Engineer: The target is the H/ACA RNA-protein complex protein Gar1 from Nitrososphaerota: MPKVTRRRYLLGTVYRSDEGKILVKASSIPNLGDKVLDNKLREIGYVSNVLGPASSPFVVVKLIKEIELPEGTELYGRR

The starting nanobody, numbered sequentially, is: QVQLVESGGGVVQAGGSLRLSCAASGSGFIILFMAWYRQAPGNVRRLVAAIRTIDGRTNYEDSVRGRFTISRDNAENTVSLQMNSLKPEDTAIYYCNVQYYDVESMGLGNSWGQGTQVTVSS

Predicted starting complex, target first:
Amino acid sequence: MPKVTRRRYLLGTVYRSDEGKILVKASSIPNLGDKVLDNKLREIGYVSNVLGPASSPFVVVKLIKEIELPEGTELYGRR
Amino acid sequence: QVQLVESGGGVVQAGGSLRLSCAASGSGFIILFMAWYRQAPGNVRRLVAAIRTIDGRTNYEDSVRGRFTISRDNAENTVSLQMNSLKPEDTAIYYCNVQYYDVESMGLGNSWGQGTQVTVSS
Repeated sequence: MPKVTRRRYLLGTVYRSDEGKILVKASSIPNLGDKVLDNKLREIGYVSNVLGPASSPFVVVKLIKEIELPEGTELYGRR
Repeated sequence: QVQLVESGGGVVQAGGSLRLSCAASGSGFIILFMAWYRQAPGNVRRLVAAIRTIDGRTNYEDSVRGRFTISRDNAENTVSLQMNSLKPEDTAIYYCNVQYYDVESMGLGNSWGQGTQVTVSS
């Protein structure tokens, strides 16, 4: 695992996935438009919404390709 | 579905204060914004104040800035509007509004309260 300073961070885990969108239970609060990566650092989408509250944040990811991700899958953000 | 119940309206003399409250109930939603709108007789419903749930950022109509304060409390599903230095021009029906994300449909939704009357007598 490279220790790369490309501003990758743990976004959170998949909470619900449905055609073209993923709802993520977030570990970090991203910026809108941040790129979203799978565990192999492949870009799968971008942040379209950040939902509150800060104590229990959720993030909506719009996908750029057809994929299925099980609940609990870790996703990463890149600023 | 989000269900909203407003309270706290009434009749008050100019210069007085009222505190409105709105409680959101239901399941399967994530709230984005909570807001108060008002509708004076013969006018359209207009935004008074809003609060963004993620970080608490607020927005106010210019005519109420410095007099009204929107806040969230108690498990973050209740929003209040503290209204100070009330004027006759503030007379209106006040509506609570919630913008939310519906977890099941993975889509945005909007819900309104039934409204509470505020009357400011001169």

Analyst: Every structure and outcome here is computed, and none is measured.

Engineer: The first round puts glycine in place of the binder's Val103, in CDR3. The valine packs on the target's Tyr15 and Leu23, and its backbone hydrogen-bonds to Arg16. Should I worry?

Analyst: Yes, predicted binding is far worse, with no reliable pose. Glycine probably removes needed packing and leaves the loop too flexible.

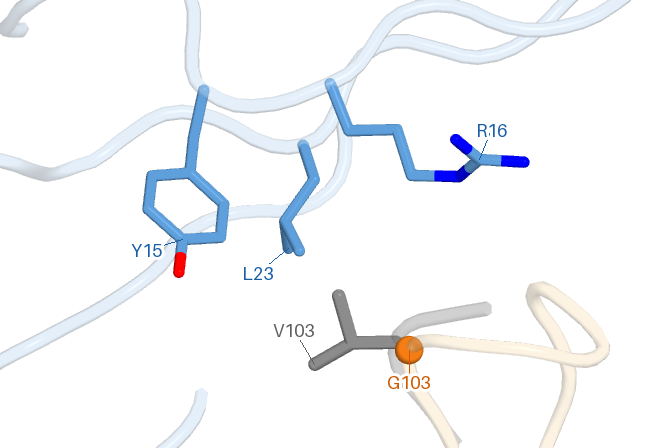
Glycine in place of Val103, overlaid on the earlier pose near Tyr15, Arg16 and Leu23, with the old side chain gray, the new residue orange and the target blue. These views use one predicted model apiece and draw its polar contacts as dashes; the description keeps to bonds found in a majority of the models.

Engineer: Is lysine in place of CDR1's Ile31, which grazes the target's Gly52, better or worse?

Analyst: Neither, it is predicted to bind about the same, so the starting design stays the template. Lysine also only grazes Gly52, suggesting an exposed side chain, though CDR2 gains some packing on the target's Pro53 and Ala54.

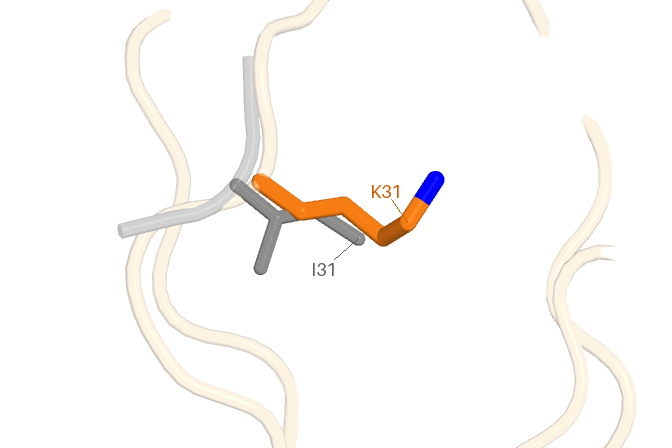
Lysine in place of Ile31, with no target residue close enough to draw.

Engineer: Next come leucine in place of Ile54, tryptophan in place of Val103 and tyrosine in place of Glu104. Ile54, in CDR2, rests on the target's Val50, Gly52 and Pro53, while the others meet Arg16, Glu104 through a salt bridge. Does this match the template?

Analyst: No, the prediction falls far short, and no convincing pose emerges. Crowding in CDR3 or the lost charge pair could be responsible, but the replacements aren't separated.

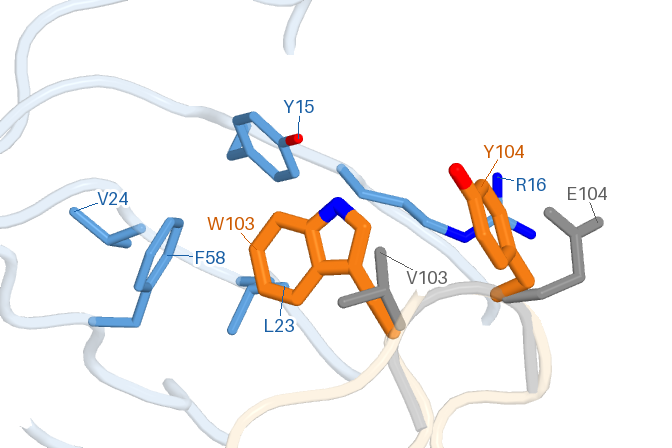
Tryptophan in place of Val103 and tyrosine in place of Glu104, overlaid on the earlier pose near Tyr15, Arg16 and Leu23.

Engineer: Would leucine in place of Ile54 loosen the hold when paired with valine in place of Thr53, which skims target residues Gly52 to Ala54?

Analyst: No, the predicted hold tightens, and this becomes the template. Val53 packs on the target's Gly52 and Pro53, while Leu54 packs on Val50 and Ala54 and forms a backbone hydrogen bond with Ala54. Together they seem to fit this nonpolar stretch more closely.

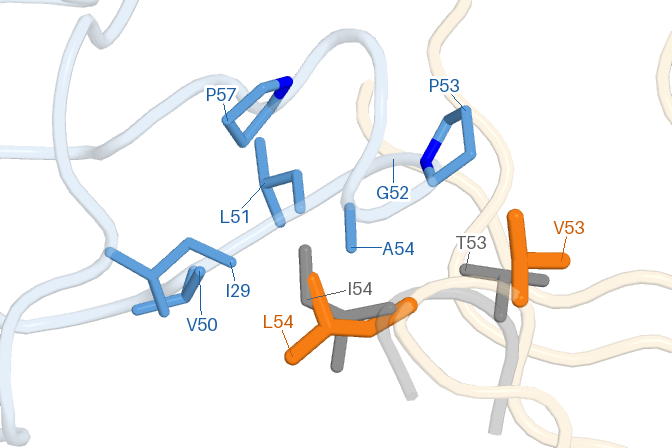
Valine in place of Thr53 and leucine in place of Ile54, beside target residues Val50 to Ala54.

Engineer: Consider leucine in place of Ile31, glutamate in place of Leu108 and valine in place of Gly109. Ile31 brushes the target's Gly52, and the CDR3 pair makes no steady contact. Could this wreck binding?

Analyst: No, it should enhance it, and all three carry forward. Leu31 bonds backbone to backbone with the target's Gly52, Glu108 hydrogen-bonds to Asn49, and Val109 stays clear. The new bonds may help, but no replacement can take sole credit.

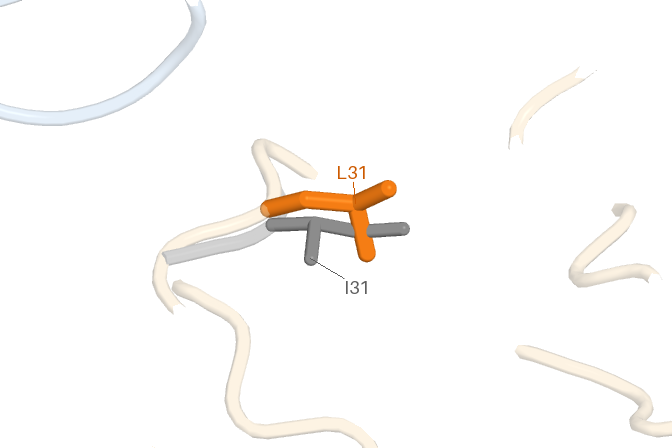
Leucine in place of Ile31, with no target residue near enough to show.

Engineer: How does glutamate in place of Val53, which lies on the target's Gly52 and Pro53, compare?

Analyst: Predicted binding is about the same, and valine stays. Glutamate keeps that packing, perhaps using its carbon stem while the charge faces water.

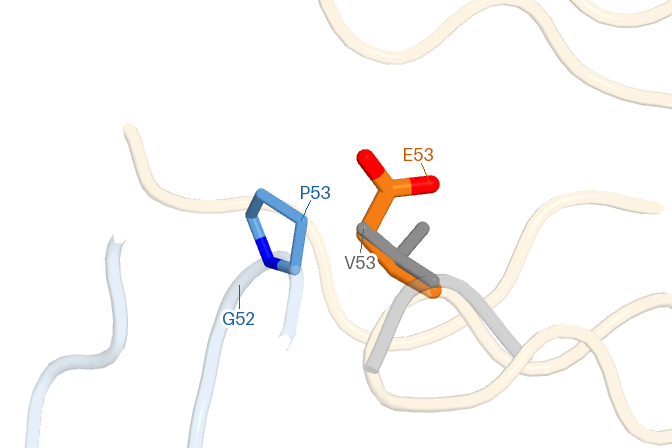
Glutamate in place of Val53, by the target's Gly52 and Pro53.

Engineer: Does isoleucine in place of Leu32, a CDR1 residue against the target's Leu51, at least equal the template?

Analyst: Yes, it is predicted to surpass it, and becomes the new template. Ile32 also packs on Leu51, so the contacts don't explain the gain. Branching nearer the backbone may fit better.

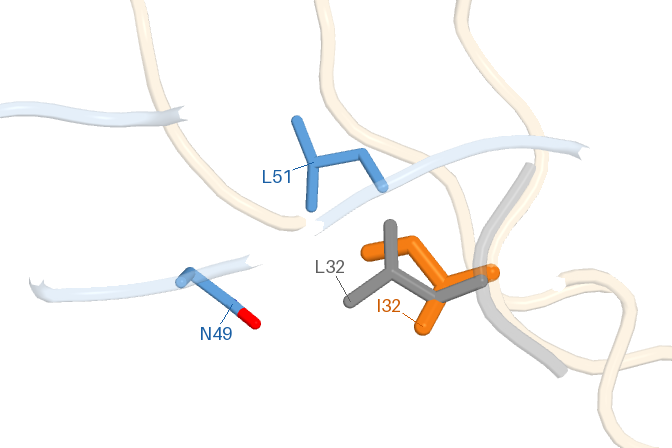
Isoleucine in place of Leu32, near the target's Asn49 and Leu51.

Engineer: Would threonine in place of Val53 and glycine in place of Glu108 weaken the grip? The old residues meet the target's Gly52 and Pro53, and Asn49, respectively.

Analyst: Yes, the modelled grip loosens. Thr53 makes only glancing contact and Gly108 has no steady partner, so either loss could matter.

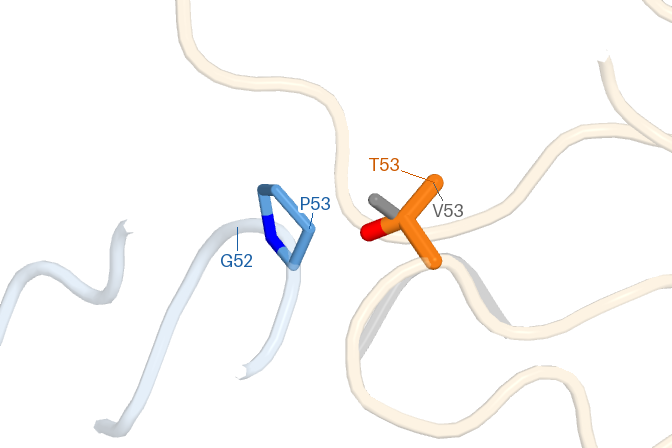
Threonine in place of Val53, by the target's Gly52 and Pro53.

Engineer: Now take valine in place of Ile30, leucine in place of Val53 and lysine in place of Met106. On the target, CDR1's Ile30 covers Leu23, Leu51 and Phe58, and Val53 covers Gly52 and Pro53. CDR3's Met106 lies among Arg16, Lys21, Ile22 and Leu23. Is that risky?

Analyst: Yes, binding is predicted to worsen sharply, without a dependable pose. A positive charge beside Arg16 and Lys21 is one suspect, and shrinking position 30 is another.

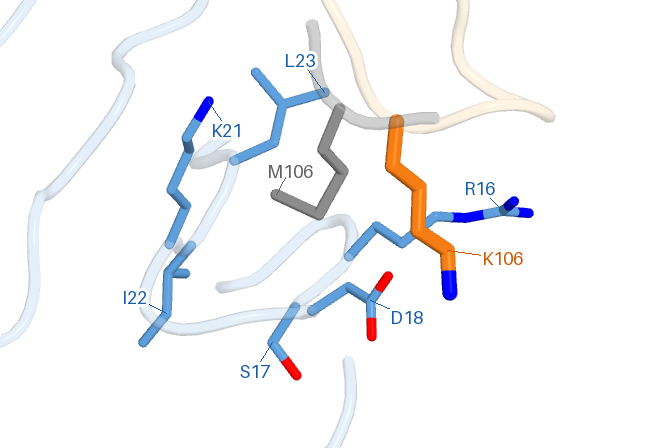
Lysine in place of Met106, among target residues Arg16 to Asp18 and Lys21 to Leu23.

Engineer: Is arginine in place of Ile30, with valine in place of Ile32, better or worse? Both isoleucines press on the target's Leu51.

Analyst: Far worse, by prediction. Arg30 hydrogen-bonds to the target backbone at Gly52 and Ser56 but leaves Leu23, and Val32 hardly reaches Leu51. The binder's Leu31 also loses its backbone bond, and Tyr101 slips off Leu23. The new polar bonds apparently can't repay these losses.

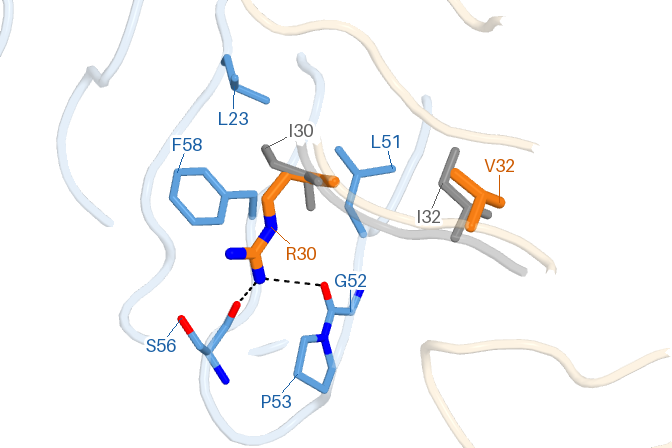
Arginine in place of Ile30 and valine in place of Ile32, around the target's Leu23, Leu51, Gly52 and Ser56.

Engineer: Tyr101, in CDR3, spans the target's Leu23, Leu51 and Val60. Does asparagine in place of Tyr101 keep up with the template?

Analyst: No, its predicted binding falls short. Asn101 reaches only Leu51, and is probably too small and polar for this hydrophobic patch.

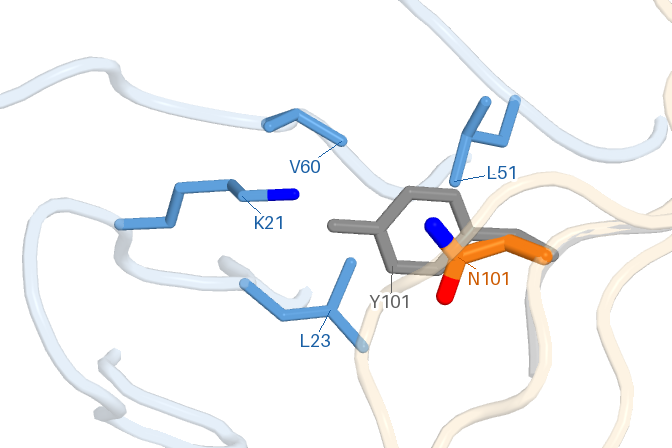
Asparagine in place of Tyr101, near the target's Leu23, Leu51 and Val60.

Engineer: Would histidine in place of Glu108, the partner of the target's Asn49, loosen the hold?

Analyst: No, the computed hold is about unchanged, and glutamate stays. Histidine merely brushes Asn49 and Leu51, so that hydrogen bond looks dispensable.

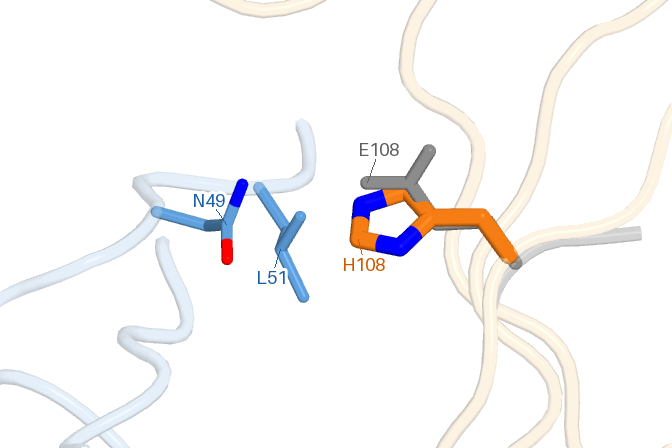
Histidine in place of Glu108, near the target's Asn49 and Leu51.

Engineer: Should I worry about glutamine in place of Ile30, which sits on the target's Leu23, Leu51 and Phe58?

Analyst: Yes, binding is expected to worsen. Gln30 keeps Leu51 and Phe58 but misses Leu23, suggesting that a polar, flexible chain fills this spot poorly.

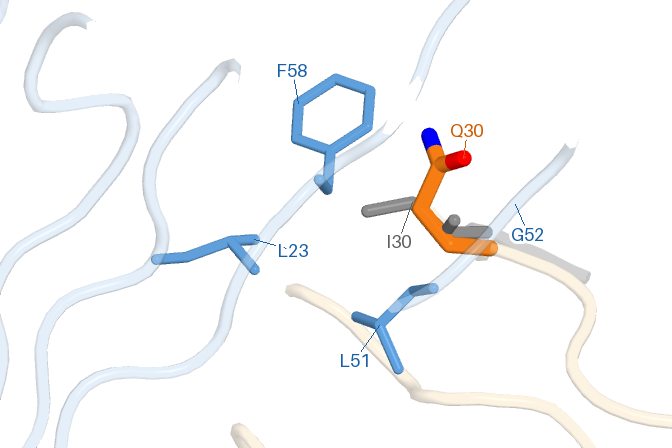
Glutamine in place of Ile30, near the target's Leu23, Leu51 and Phe58.

Engineer: How about phenylalanine in place of Leu31, leucine in place of Ile32 and serine in place of Tyr101? Leu31 bonds to the target's Gly52, and the others share Leu51.

Analyst: Predicted binding drops steeply, and no pose is trustworthy. Losing the ring at 101 and undoing the gain at 32 probably both hurt, while phenylalanine's part is unknown.

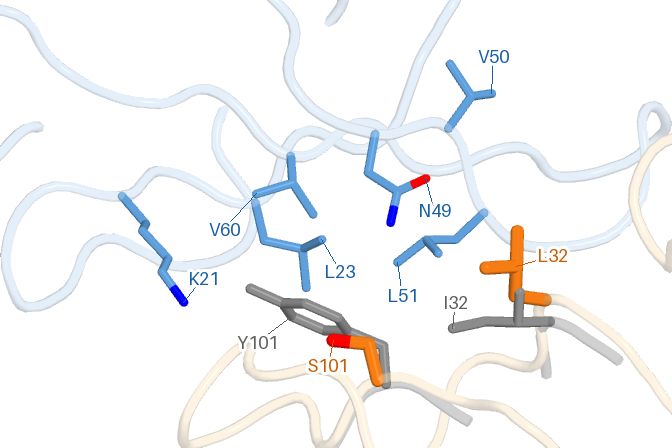
Leucine in place of Ile32 and serine in place of Tyr101, near the target's Leu23, Leu51 and Val60.

Engineer: Take histidine in place of Val53, glutamine in place of Met106 and histidine in place of Glu108. The old residues touch the target around Pro53, Lys21 and Asn49, respectively. Does this clear the template's bar?

Analyst: No, the prediction is far below it, with no settled pose. His108 is tolerated alone, so suspicion falls on the ring at 53 or the polar amide replacing methionine.

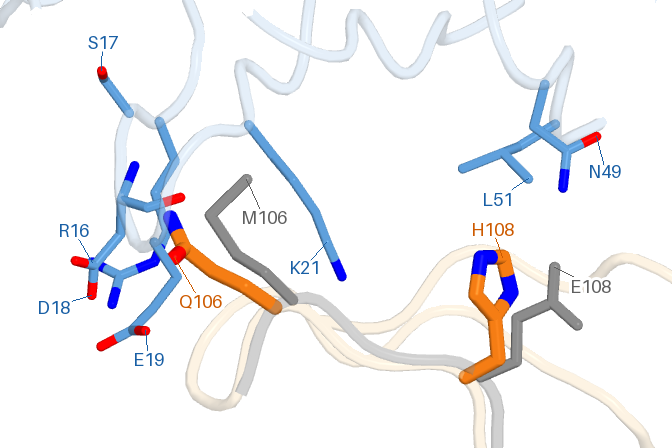
Glutamine in place of Met106 and histidine in place of Glu108, overlaid on the earlier pose near Arg16, Lys21 and Asn49.

Engineer: Would isoleucine in place of Leu31, glycine in place of Tyr101 and asparagine in place of Glu104 loosen things? Tyr101 covers the hydrophobic patch, and the others make backbone bonds to the target's Gly52 and Arg16.

Analyst: Yes, greatly, in the prediction. Both bonds survive, but Gly101 scarcely meets Leu51. The binder's Ile30 leaves Leu23, Val103 leaves Tyr15, and Met106 shifts, losing its bond to Lys21. The missing ring is the likeliest cause, though it isn't isolated.

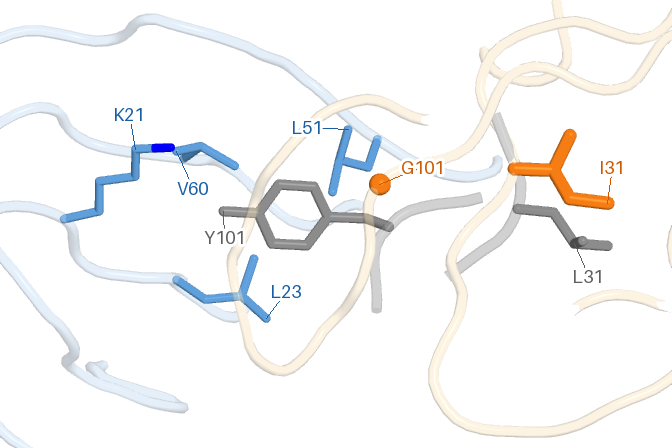
Isoleucine in place of Leu31 and glycine in place of Tyr101, with the target's Leu23, Leu51 and Val60.

Engineer: Next are methionine in place of Ile30, methionine in place of Leu31 and arginine in place of Val53. Ile30 sits on the target's leucines and Phe58, and the others meet Gly52. Any cause for concern?

Analyst: Yes, modelled binding is much worse. Arg53 keeps its packing, but Met30 misses the target's Leu23, Met31 loses steady contact, and Val103 leaves Tyr15. CDR1 may be poorly seated.

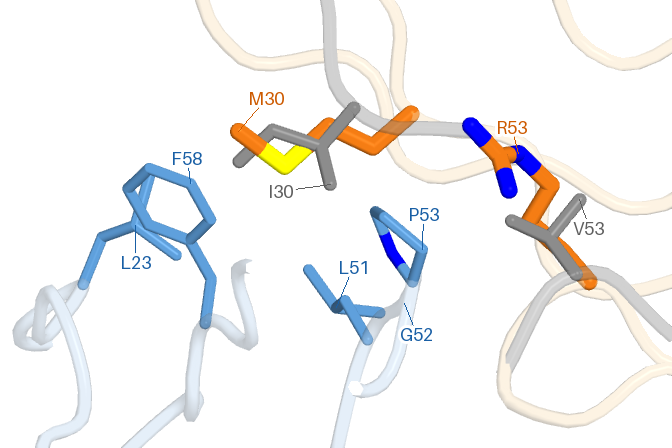
Methionine in place of Ile30 and arginine in place of Val53, near the target's Leu23, Leu51, Pro53 and Phe58.

Engineer: Is tryptophan in place of Tyr101, over the target's Leu23, Leu51 and Val60, better or worse?

Analyst: Better, as predicted binding improves, and it joins the template. Trp101 keeps those partners and adds Lys21. The broader ring seems to outweigh Val103 losing touch with the target's Tyr15.

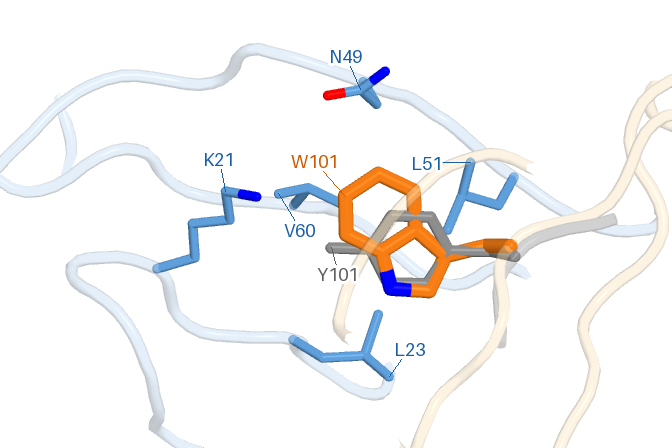
Tryptophan in place of Tyr101, near the target's Lys21, Leu23, Leu51 and Val60.

Engineer: Does threonine in place of Leu54, which packs on the target's Val50 and Ala54, measure up?

Analyst: No, it is predicted to fall short. Thr54 touches Val50 and Leu51 but loses both packing and backbone bonding with Ala54, probably because it is shorter and more polar. Val103 regaining Tyr15 doesn't compensate.

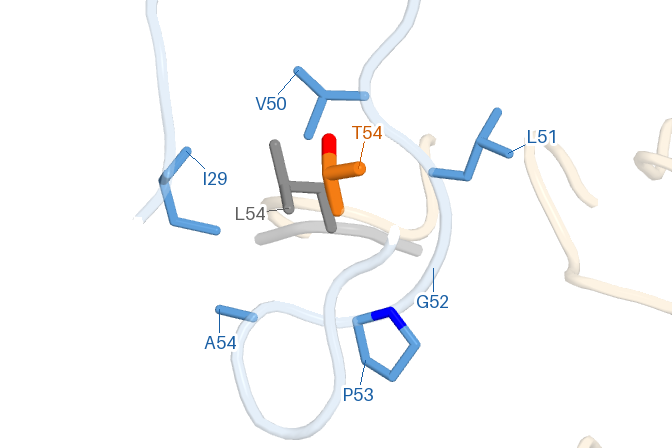
Threonine in place of Leu54, beside target residues Val50 to Ala54.

Engineer: Which design comes out best?

Analyst: The template carrying Leu31, Ile32, Val53, Leu54, Trp101, Glu108 and Val109, predicted to bind far better than the start: QVQLVESGGGVVQAGGSLRLSCAASGSGFILIFMAWYRQAPGNVRRLVAAIRVLDGRTNYEDSVRGRFTISRDNAENTVSLQMNSLKPEDTAIYYCNVQYWDVESMGEVNSWGQGTQVTVSS

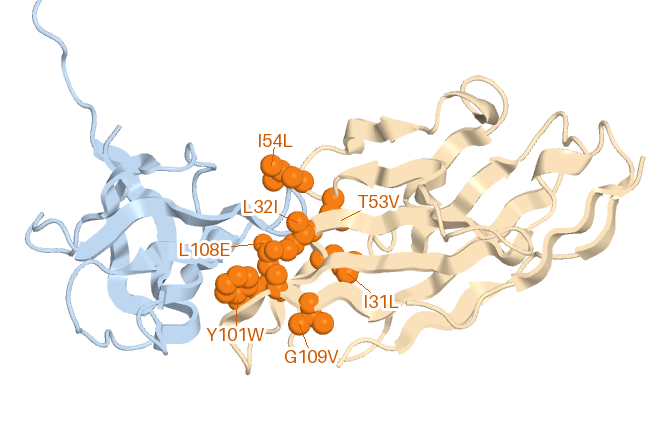
The final complex, with the target pale blue, the binder pale orange and changed side chains as orange spheres.

Engineer: What does this target want from a binder?

Analyst: The predictions favor hydrophobic cover over the target's Leu23, Leu51, Phe58 and Val60, from isoleucines at binder positions 30 and 32 and a large aromatic at 101. They favor leucine at 54 against the target's Val50 and Ala54, and Val103 and Met106 near Arg16 and Leu23, although Met106 is never changed alone. Backbone bonds to the target's Arg16, Lys21, Gly52 and Ala54 complete the fit.

Binder positions 31, 53 and 108 each tolerate some polar or charged replacement. The predictions argue against glycine at 103, small residues at 101, threonine at 54, and long or polar chains at 30 that give up the target's Leu23.